Student: How does an antibody grip a site that mixes greasy helical side chains with serines, acidic residues and a loop's polar backbone? The target is an acyl carrier protein from Burkholderiales.

Target sequence: MTNTIDITETIQATCRELLKLPDLAPGEDFFDRGVSSLTVVELQLRIEEQLSLQVATSKLMAAPSIDGWANAYRDAASAA

Starting antibody Fv: VH: QVQLQESGPGLVKPSQTLSLTCSFSGFSTTNPLSIVGWIRQPSGKGLEWLAHIYLRDIILYNPSLKSRLTISKDTSKNQVSLKITSVTAADTAVYFCAHISHDEHAFDYWGQGTLVTVSS VL: DIQMTQSTSSLSASVGDRVTITCRASQSVGGYLNWYQQKPGKAVKLLIYYASSLQSGVPSRFSGSGSGTDYTLTISSLQQEDFATYFCQQALIMPFTFGQGTKLEIK

This is the structural model for those sequences.
Amino acid sequence: MTNTIDITETIQATCRELLKLPDLAPGEDFFDRGVSSLTVVELQLRIEEQLSLQVATSKLMAAPSIDGWANAYRDAASAA
Amino acid sequence: QVQLQESGPGLVKPSQTLSLTCSFSGFSTTNPLSIVGWIRQPSGKGLEWLAHIYLRDIILYNPSLKSRLTISKDTSKNQVSLKITSVTAADTAVYFCAHISHDEHAFDYWGQGTLVTVSS
Amino acid sequence: DIQMTQSTSSLSASVGDRVTITCRASQSVGGYLNWYQQKPGKAVKLLIYYASSLQSGVPSRFSGSGSGTDYTLTISSLQQEDFATYFCQQALIMPFTFGQGTKLEIK
């Protein structure tokens, strides 16, 4: 039995847990919720460890939301 | 006990590439959140953040300069390097490297700085 | 970009004075506000992080306060070694930006 990691579910769960924002909406900008740039990078490191994918930090900073990151990591997974 | 020291060319001609090296010691290179960054100060002016690199290779650049900046590391030598391409007189400054504490969100230890002058 | 403004560029004071240096951000920085001391020929020194937390090894006469967009650094009884330039810096959102500095001079 082989399961594909759900990229969107992993990103959503990790964001809500690490940022301690269980009510974070998928379209909501992290910086509008007071998350710092350094905390966003810590989030990236955690997500990439779980997904075994890499996305440029500048691309993630340009769309700093669960949905934006889900799109970026899905794109990275498709190019592999 | 954290120590950082910059080295650079002193004088660079316009249009050339400026190369700087930061040699460091006294903080863990295995911490994924260890960060080294570069700040500059033009004469008589304020401080400008340029870039920083996590020792796990995540890089942040100041967006206004990113097309001309390259930061890299050599962890076997405890060094971080910064290059600035196509320099002009506006790049004349004292260049500092610094450790950034992730927990404090602050530049907690700085080198003494190295002056780079861009002149023909 | 978040602009950091220190409205006073130079301040004259005497040993023993209480000194207050102000810093204003163009938008809220959520307490991610640091203070640094710069002396000629010396490495820059972190004094205060996260608006009010004192860095290890910094004398208790230094304190920071403020929230949102308005922050202050206070030196409760100025000492000879405190004559320097002081910078605020926001650490909320890149690019990380500094105030222009306030030079504290002997009167």
């Amino acid at each position: 039995m082989t399961n594909t990691i759900d990229i969107t579910e992993t990103i959503q769960a990790t964001c809500r847990e690490l940022l301690k924002l269980p009510d974070l909406a998928p379209g909501e900008d992290f910086f509008d919720r007071g998350v710092s740039s350094l905390t966003v990078v810590e989030l990236q490191l955690r997500i990439e460890e779980q997904l075994s994918l890499q996305v440029a930090t500048s691309k993630l900073m340009a769309a700093p939301s669960i949905d934006g990151w889900a799109n970026a990591y899905r794109d990275a997974a498709s190019a592999a | 006990q954290v120590q950082l020291q910059e080295s650079g060319p002193g004088l660079v001609k316009p249009s050339q590439t400026l190369s700087l090296t930061c040699s460091f010691s006294g903080f863990s290179t295995t911490n994924p959140l260890s960060i080294v960054g570069w700040i500059r100060q033009p004469s008589g002016k304020g401080l400008e953040w340029l870039a920083h690199i996590y020792l796990r290779d995540i890089i942040l650049y100041n967006p206004s300069l990113k097309s001309r900046l390259t930061i890299s590391k050599d962890t076997s030598k405890n060094q971080v390097s910064l290059k600035i391409t196509s320099v002009t007189a506006a790049d004349t400054a004292v260049y500092f490297c610094a450790h950034i504490s992730h927990d404090e969100h602050a530049f907690d230890y700085w080198g003494q700085g190295t002056l780079v002058t861009v002149s023909s | 970009d978040i602009q950091m403004t220190q409205s006073t560029s130079s301040l004259s004071a005497s040993v023993g004075d209480r000194v207050t240096i102000t810093c204003r951000a163009s938008q809220s920085v959520g307490g991610y506000l640091n203070w640094y001391q710069q002396k000629p020929g010396k490495a820059v020194k972190l004094l205060i992080y996260y608006a009010s937390s004192l860095q290890s090894g910094v004398p208790s006469r230094f304190s920071g306060s403020g929230s949102g967009t308005d922050y202050t650094l206070t030196i409760s009884s100025l000492q000879q070694e405190d004559f320097a330039t002081y910078f605020c810096q926001q650490a909320l959102i890149m690019p990380f930006t500094f105030g222009q500095g306030t030079k504290l001079e002997i009167k």

Tutor: It has to cover nonpolar surface while supplying partners for the polar groups it takes out of water. All structures and binding effects here are computed estimates that experiments would have to confirm. Numbering runs sequentially along each chain, not by an antibody scheme.

Student: The first candidate is I to M at heavy-chain position 58, where isoleucine rests against target V41, L45 and T57. Does it outperform the starting design?

Tutor: No, they are predicted to perform alike, so isoleucine stays. Methionine keeps target V41 and L45 and trades T57 for Q44, while heavy-chain P32 and L33 pick up target L45. The changes seem to balance.

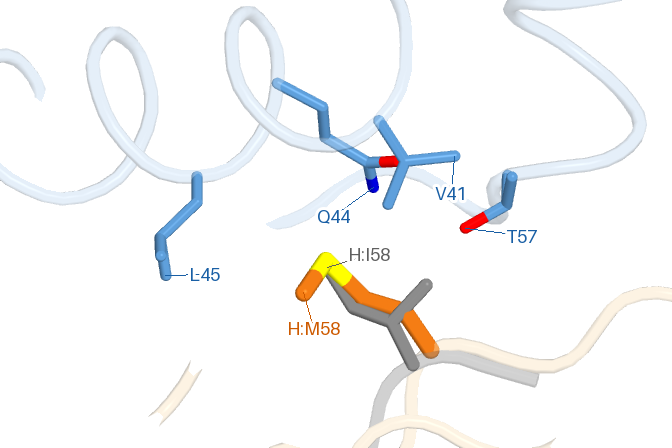
I to M at heavy-chain position 58, with the old side chain gray, the new one orange and target V41, Q44, L45 and T57 blue. Each close-up shows one of several predicted models, with close polar atoms joined by dashes; the description keeps to bonds found in a majority of the models.

Student: Would I to L at heavy-chain position 58, replacing that same isoleucine, hurt binding?

Tutor: Yes, it's predicted to hurt. Leucine is the same size but branches differently, so shape may matter. The modelled pose is too uncertain to explain the loss.

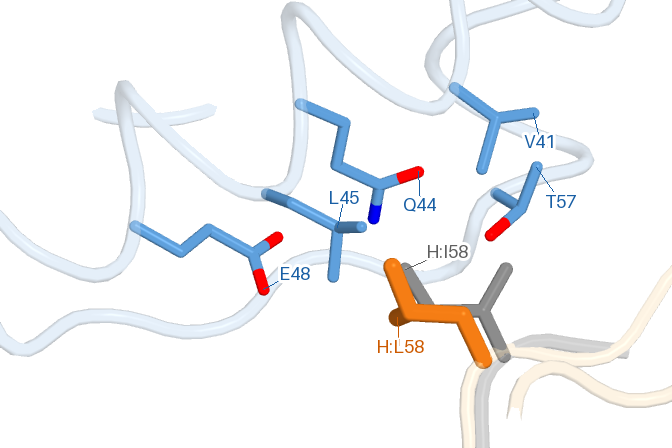
I to L at heavy-chain position 58, with target V41, Q44, L45, E48 and T57.

Student: Heavy-chain Y54 touches target V41. Where does Y to D at position 54 land relative to the best design so far?

Tutor: Below it in predicted binding. No reliable pose emerges, but replacing an aromatic ring with a small, charged group plausibly suits the nonpolar valine poorly.

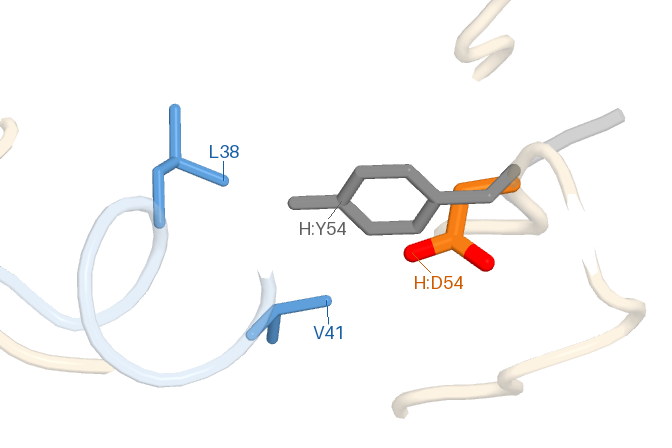
Y to D at heavy-chain position 54, overlaid on the earlier design's pose, with target L38 and V41.

Student: Light-chain G30 has no steady target contact. How does G to Y at position 30 compare?

Tutor: It is expected to bind more tightly, and the edit carries forward. Tyrosine hydrogen-bonds to the backbone of target D32 and lies against G34, which light-chain L92 now touches too. It probably helps by reaching a loop that glycine cannot.

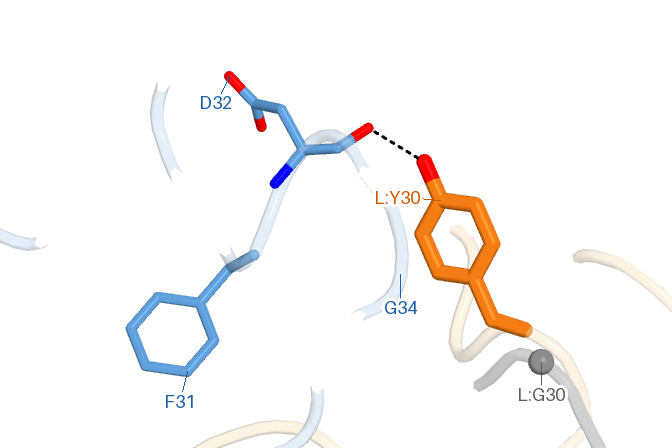
G to Y at light-chain position 30, with target F31, D32 and G34.

Student: Light-chain L92 touches target G34 and S36, and its backbone hydrogen-bonds with S37. Is binding diminished by L to H at position 92?

Tutor: No, predicted binding is greatly enhanced, and this becomes the best design so far. Histidine keeps the bonds to target S37, rests against F31 and hydrogen-bonds to the backbones of F31 and V35. Its ring nitrogens likely satisfy polar groups that leucine's hydrocarbon cannot.

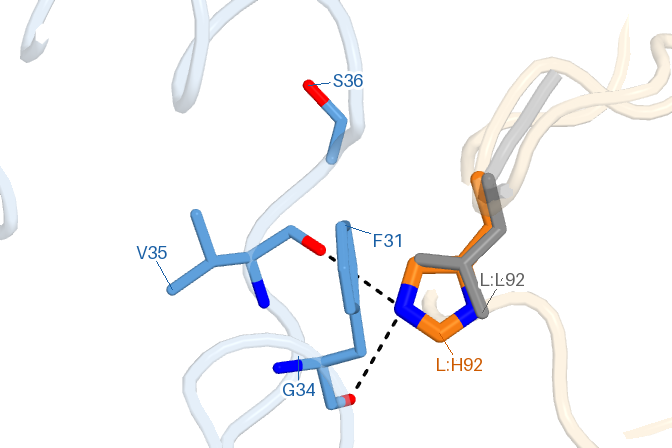
L to H at light-chain position 92, with target F31, G34, V35 and S36.

Student: Light-chain Y32 sits against target S36. Where does Y to D at position 32 stand?

Tutor: Behind the best design so far, by prediction. Aspartate only grazes target G34 and S36. Light-chain H92 gains contact with target G34 but loses its V35 bond, and heavy-chain H105 loses a bond to target T39. The tyrosine may help position its neighbours.

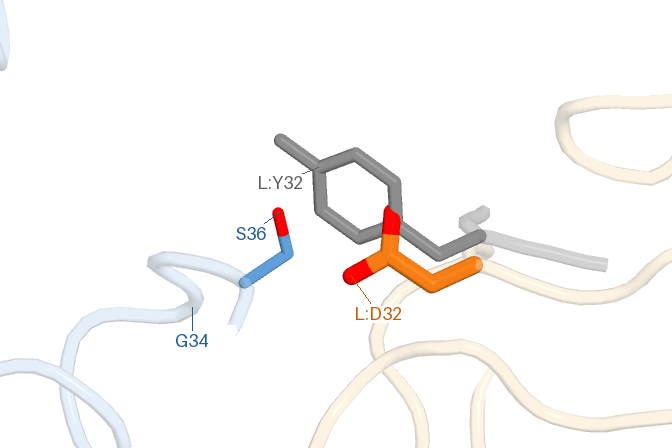
Y to D at light-chain position 32, with target G34 and S36.

Student: Light-chain Y30 bonds to target D32's backbone and touches G34. Does Y to K at position 30 outperform it?

Tutor: No, it is predicted to underperform badly. Lysine still touches target G34, but the hydrogen bond is gone. A positive charge near D32 apparently cannot replace a hydroxyl held out on a rigid ring.

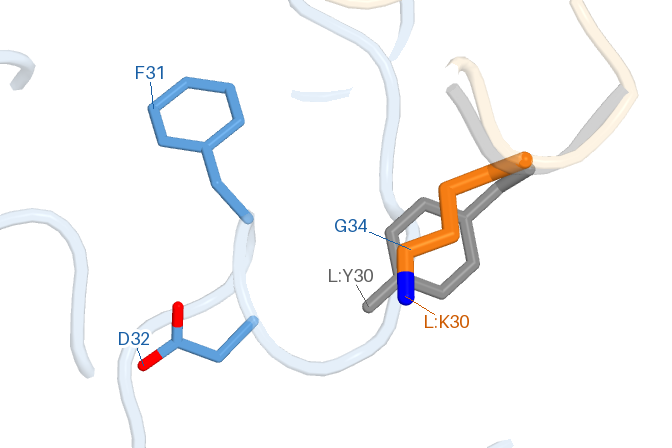
Y to K at light-chain position 30, with target F31, D32 and G34.

Student: The next candidate has two heavy-chain edits, I to K at position 59 and F to L at position 107. Neither original residue steadily contacts the target. Would the pair hurt binding?

Tutor: No, it's predicted to help, and both edits carry forward. Neither new residue makes steady target contact, so contacts don't explain the gain, and neither edit can be credited alone.

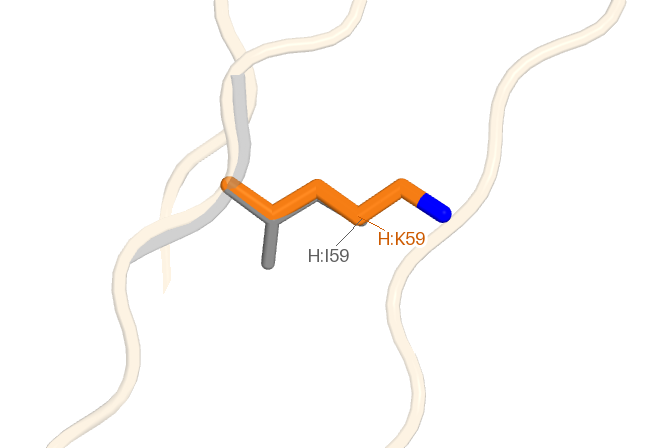
I to K at heavy-chain position 59, with no target residue near enough to draw.

Student: Light-chain H92 touches target F31 and bonds to the backbones of F31, V35 and S37. Where does H to Y at position 92 land?

Tutor: Below the best design so far in computed binding. Tyrosine touches target G34, V35 and S36 and keeps the F31 and S37 bonds, but drops the one to V35. Among other shifts, light-chain Y30 loses its bond to target D32. The larger ring may fit this loop less well.

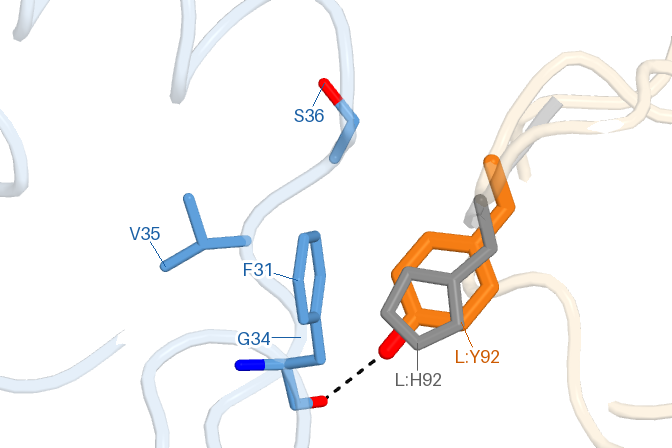
H to Y at light-chain position 92, with target F31, G34, V35 and S36.

Student: Heavy-chain P32 grazes target L45, while heavy-chain I58 meets target V41, L45 and T57. How does P to A at position 32 together with I to W at position 58 compare?

Tutor: That candidate is expected to bind more weakly. Alanine still grazes target L45, while tryptophan keeps V41 and T57 but loses L45. Tryptophan's bulk or the loss of proline's rigidity could be responsible.

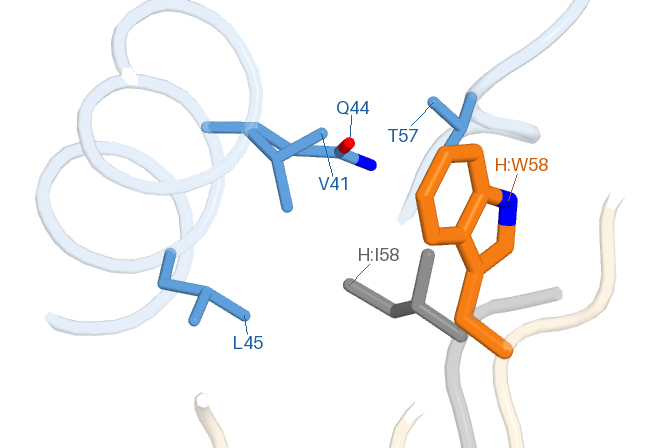
I to W at heavy-chain position 58, with target V41, Q44, L45 and T57.

Student: Is binding diminished by I to V at heavy-chain position 58, shortening the side chain on that same patch?

Tutor: No, predicted binding is about the same, and isoleucine stays. Valine only brushes target V41, L45 and T57, but heavy-chain L60 gains contact with target V41, perhaps compensating.

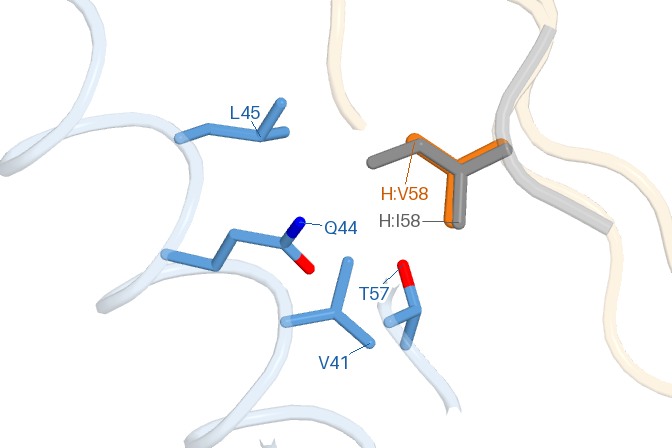
I to V at heavy-chain position 58, with target V41, Q44, L45 and T57.

Student: Back to light-chain Y32, against target S36. Where does Y to K at position 32 stand?

Tutor: Far behind the best design so far, as modelled. Lysine touches target S36 and bonds to G34's backbone, and some heavy-chain contacts appear. Yet heavy-chain H102 loses its bond to target L38, and light-chain H92 its bond to target V35. Aspartate also costs the latter, suggesting that tyrosine supports that histidine.

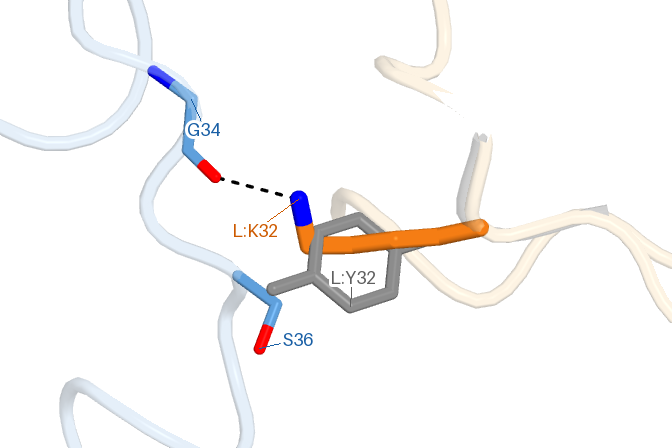
Y to K at light-chain position 32, with target G34 and S36.

Student: With light-chain H92 bonding to target F31, V35 and S37, does the reversal, H to L at position 92, outperform it?

Tutor: No, it underperforms by a wide predicted margin. Leucine returns to target G34 and S36 and still holds S37 through its backbone. Losing both the F31 and V35 bonds is the likely cost.

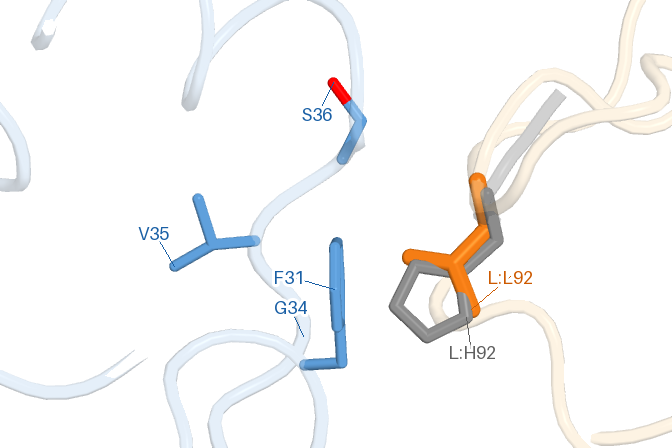
H to L at light-chain position 92, with target F31, G34, V35 and S36.

Student: Would H to K at light-chain position 92, replacing the same loop-bonding histidine, hurt?

Tutor: Yes, it's predicted to hurt. Lysine bonds to target F31 and S37 and touches G34 and V35, but makes no V35 hydrogen bond. One flexible amine seems a poor substitute for two ring nitrogens at fixed spacing.

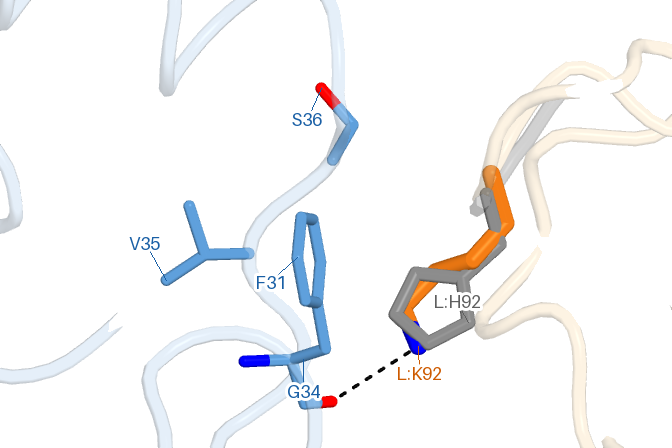
H to K at light-chain position 92, with target F31, G34, V35 and S36.

Student: And where does H to W at light-chain position 92 land, exchanging the ring that bridges target F31 and V35?

Tutor: Below the best design so far in predicted binding. Tryptophan touches target F31 and S36 and bonds to V35 and S37, but misses the F31 bond. Light-chain Y30 also loses its bond to target D32. With one ring nitrogen, tryptophan probably cannot form the bridge.

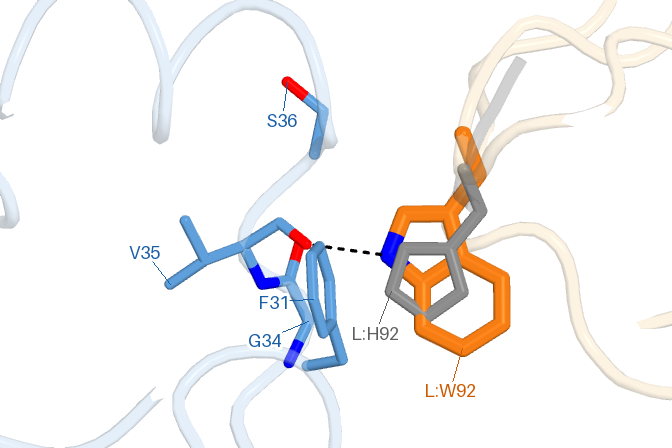
H to W at light-chain position 92, with target F31, G34, V35 and S36.

Student: Which design is best overall?

Tutor: The one with light-chain Y30 and H92 and heavy-chain K59 and L107. It is predicted to bind far better than the start, with a confidently modelled interface.

Its sequence: VH: QVQLQESGPGLVKPSQTLSLTCSFSGFSTTNPLSIVGWIRQPSGKGLEWLAHIYLRDIKLYNPSLKSRLTISKDTSKNQVSLKITSVTAADTAVYFCAHISHDEHALDYWGQGTLVTVSS VL: DIQMTQSTSSLSASVGDRVTITCRASQSVYGYLNWYQQKPGKAVKLLIYYASSLQSGVPSRFSGSGSGTDYTLTISSLQQEDFATYFCQQAHIMPFTFGQGTKLEIK

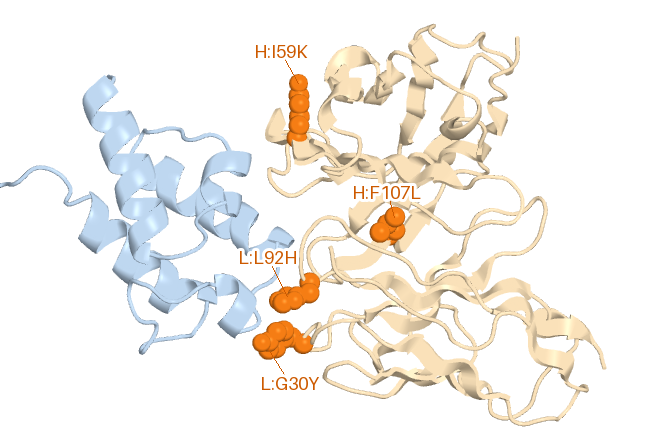
The final complex, with the target pale blue, the binder pale orange and side chains that differ from the start as orange spheres.

Student: What does this target want from a binder?

Tutor: The predictions favor hydrogen bonds to the backbone in and around its loop. Light-chain position 92 prefers histidine, bridging target F31 and V35: replacements making one of those bonds fare worse, and leucine, making neither, far worse. Tyrosines are favored at light-chain positions 30 and 32, reaching target D32 and covering S36.

Along the helices, heavy-chain H102 and H105 and light-chain F96 meet target L38, though no edit tests them. Heavy-chain Y54 and I58 cover target V41, with methionine or valine tolerated at 58. Heavy-chain K59 and L107 are supported only as a pair.

The predictions argue against lysine at light-chain position 30, either charge at light-chain position 32, aspartate at heavy-chain position 54, leucine at heavy-chain position 58, and heavy-chain W58 combined with A32.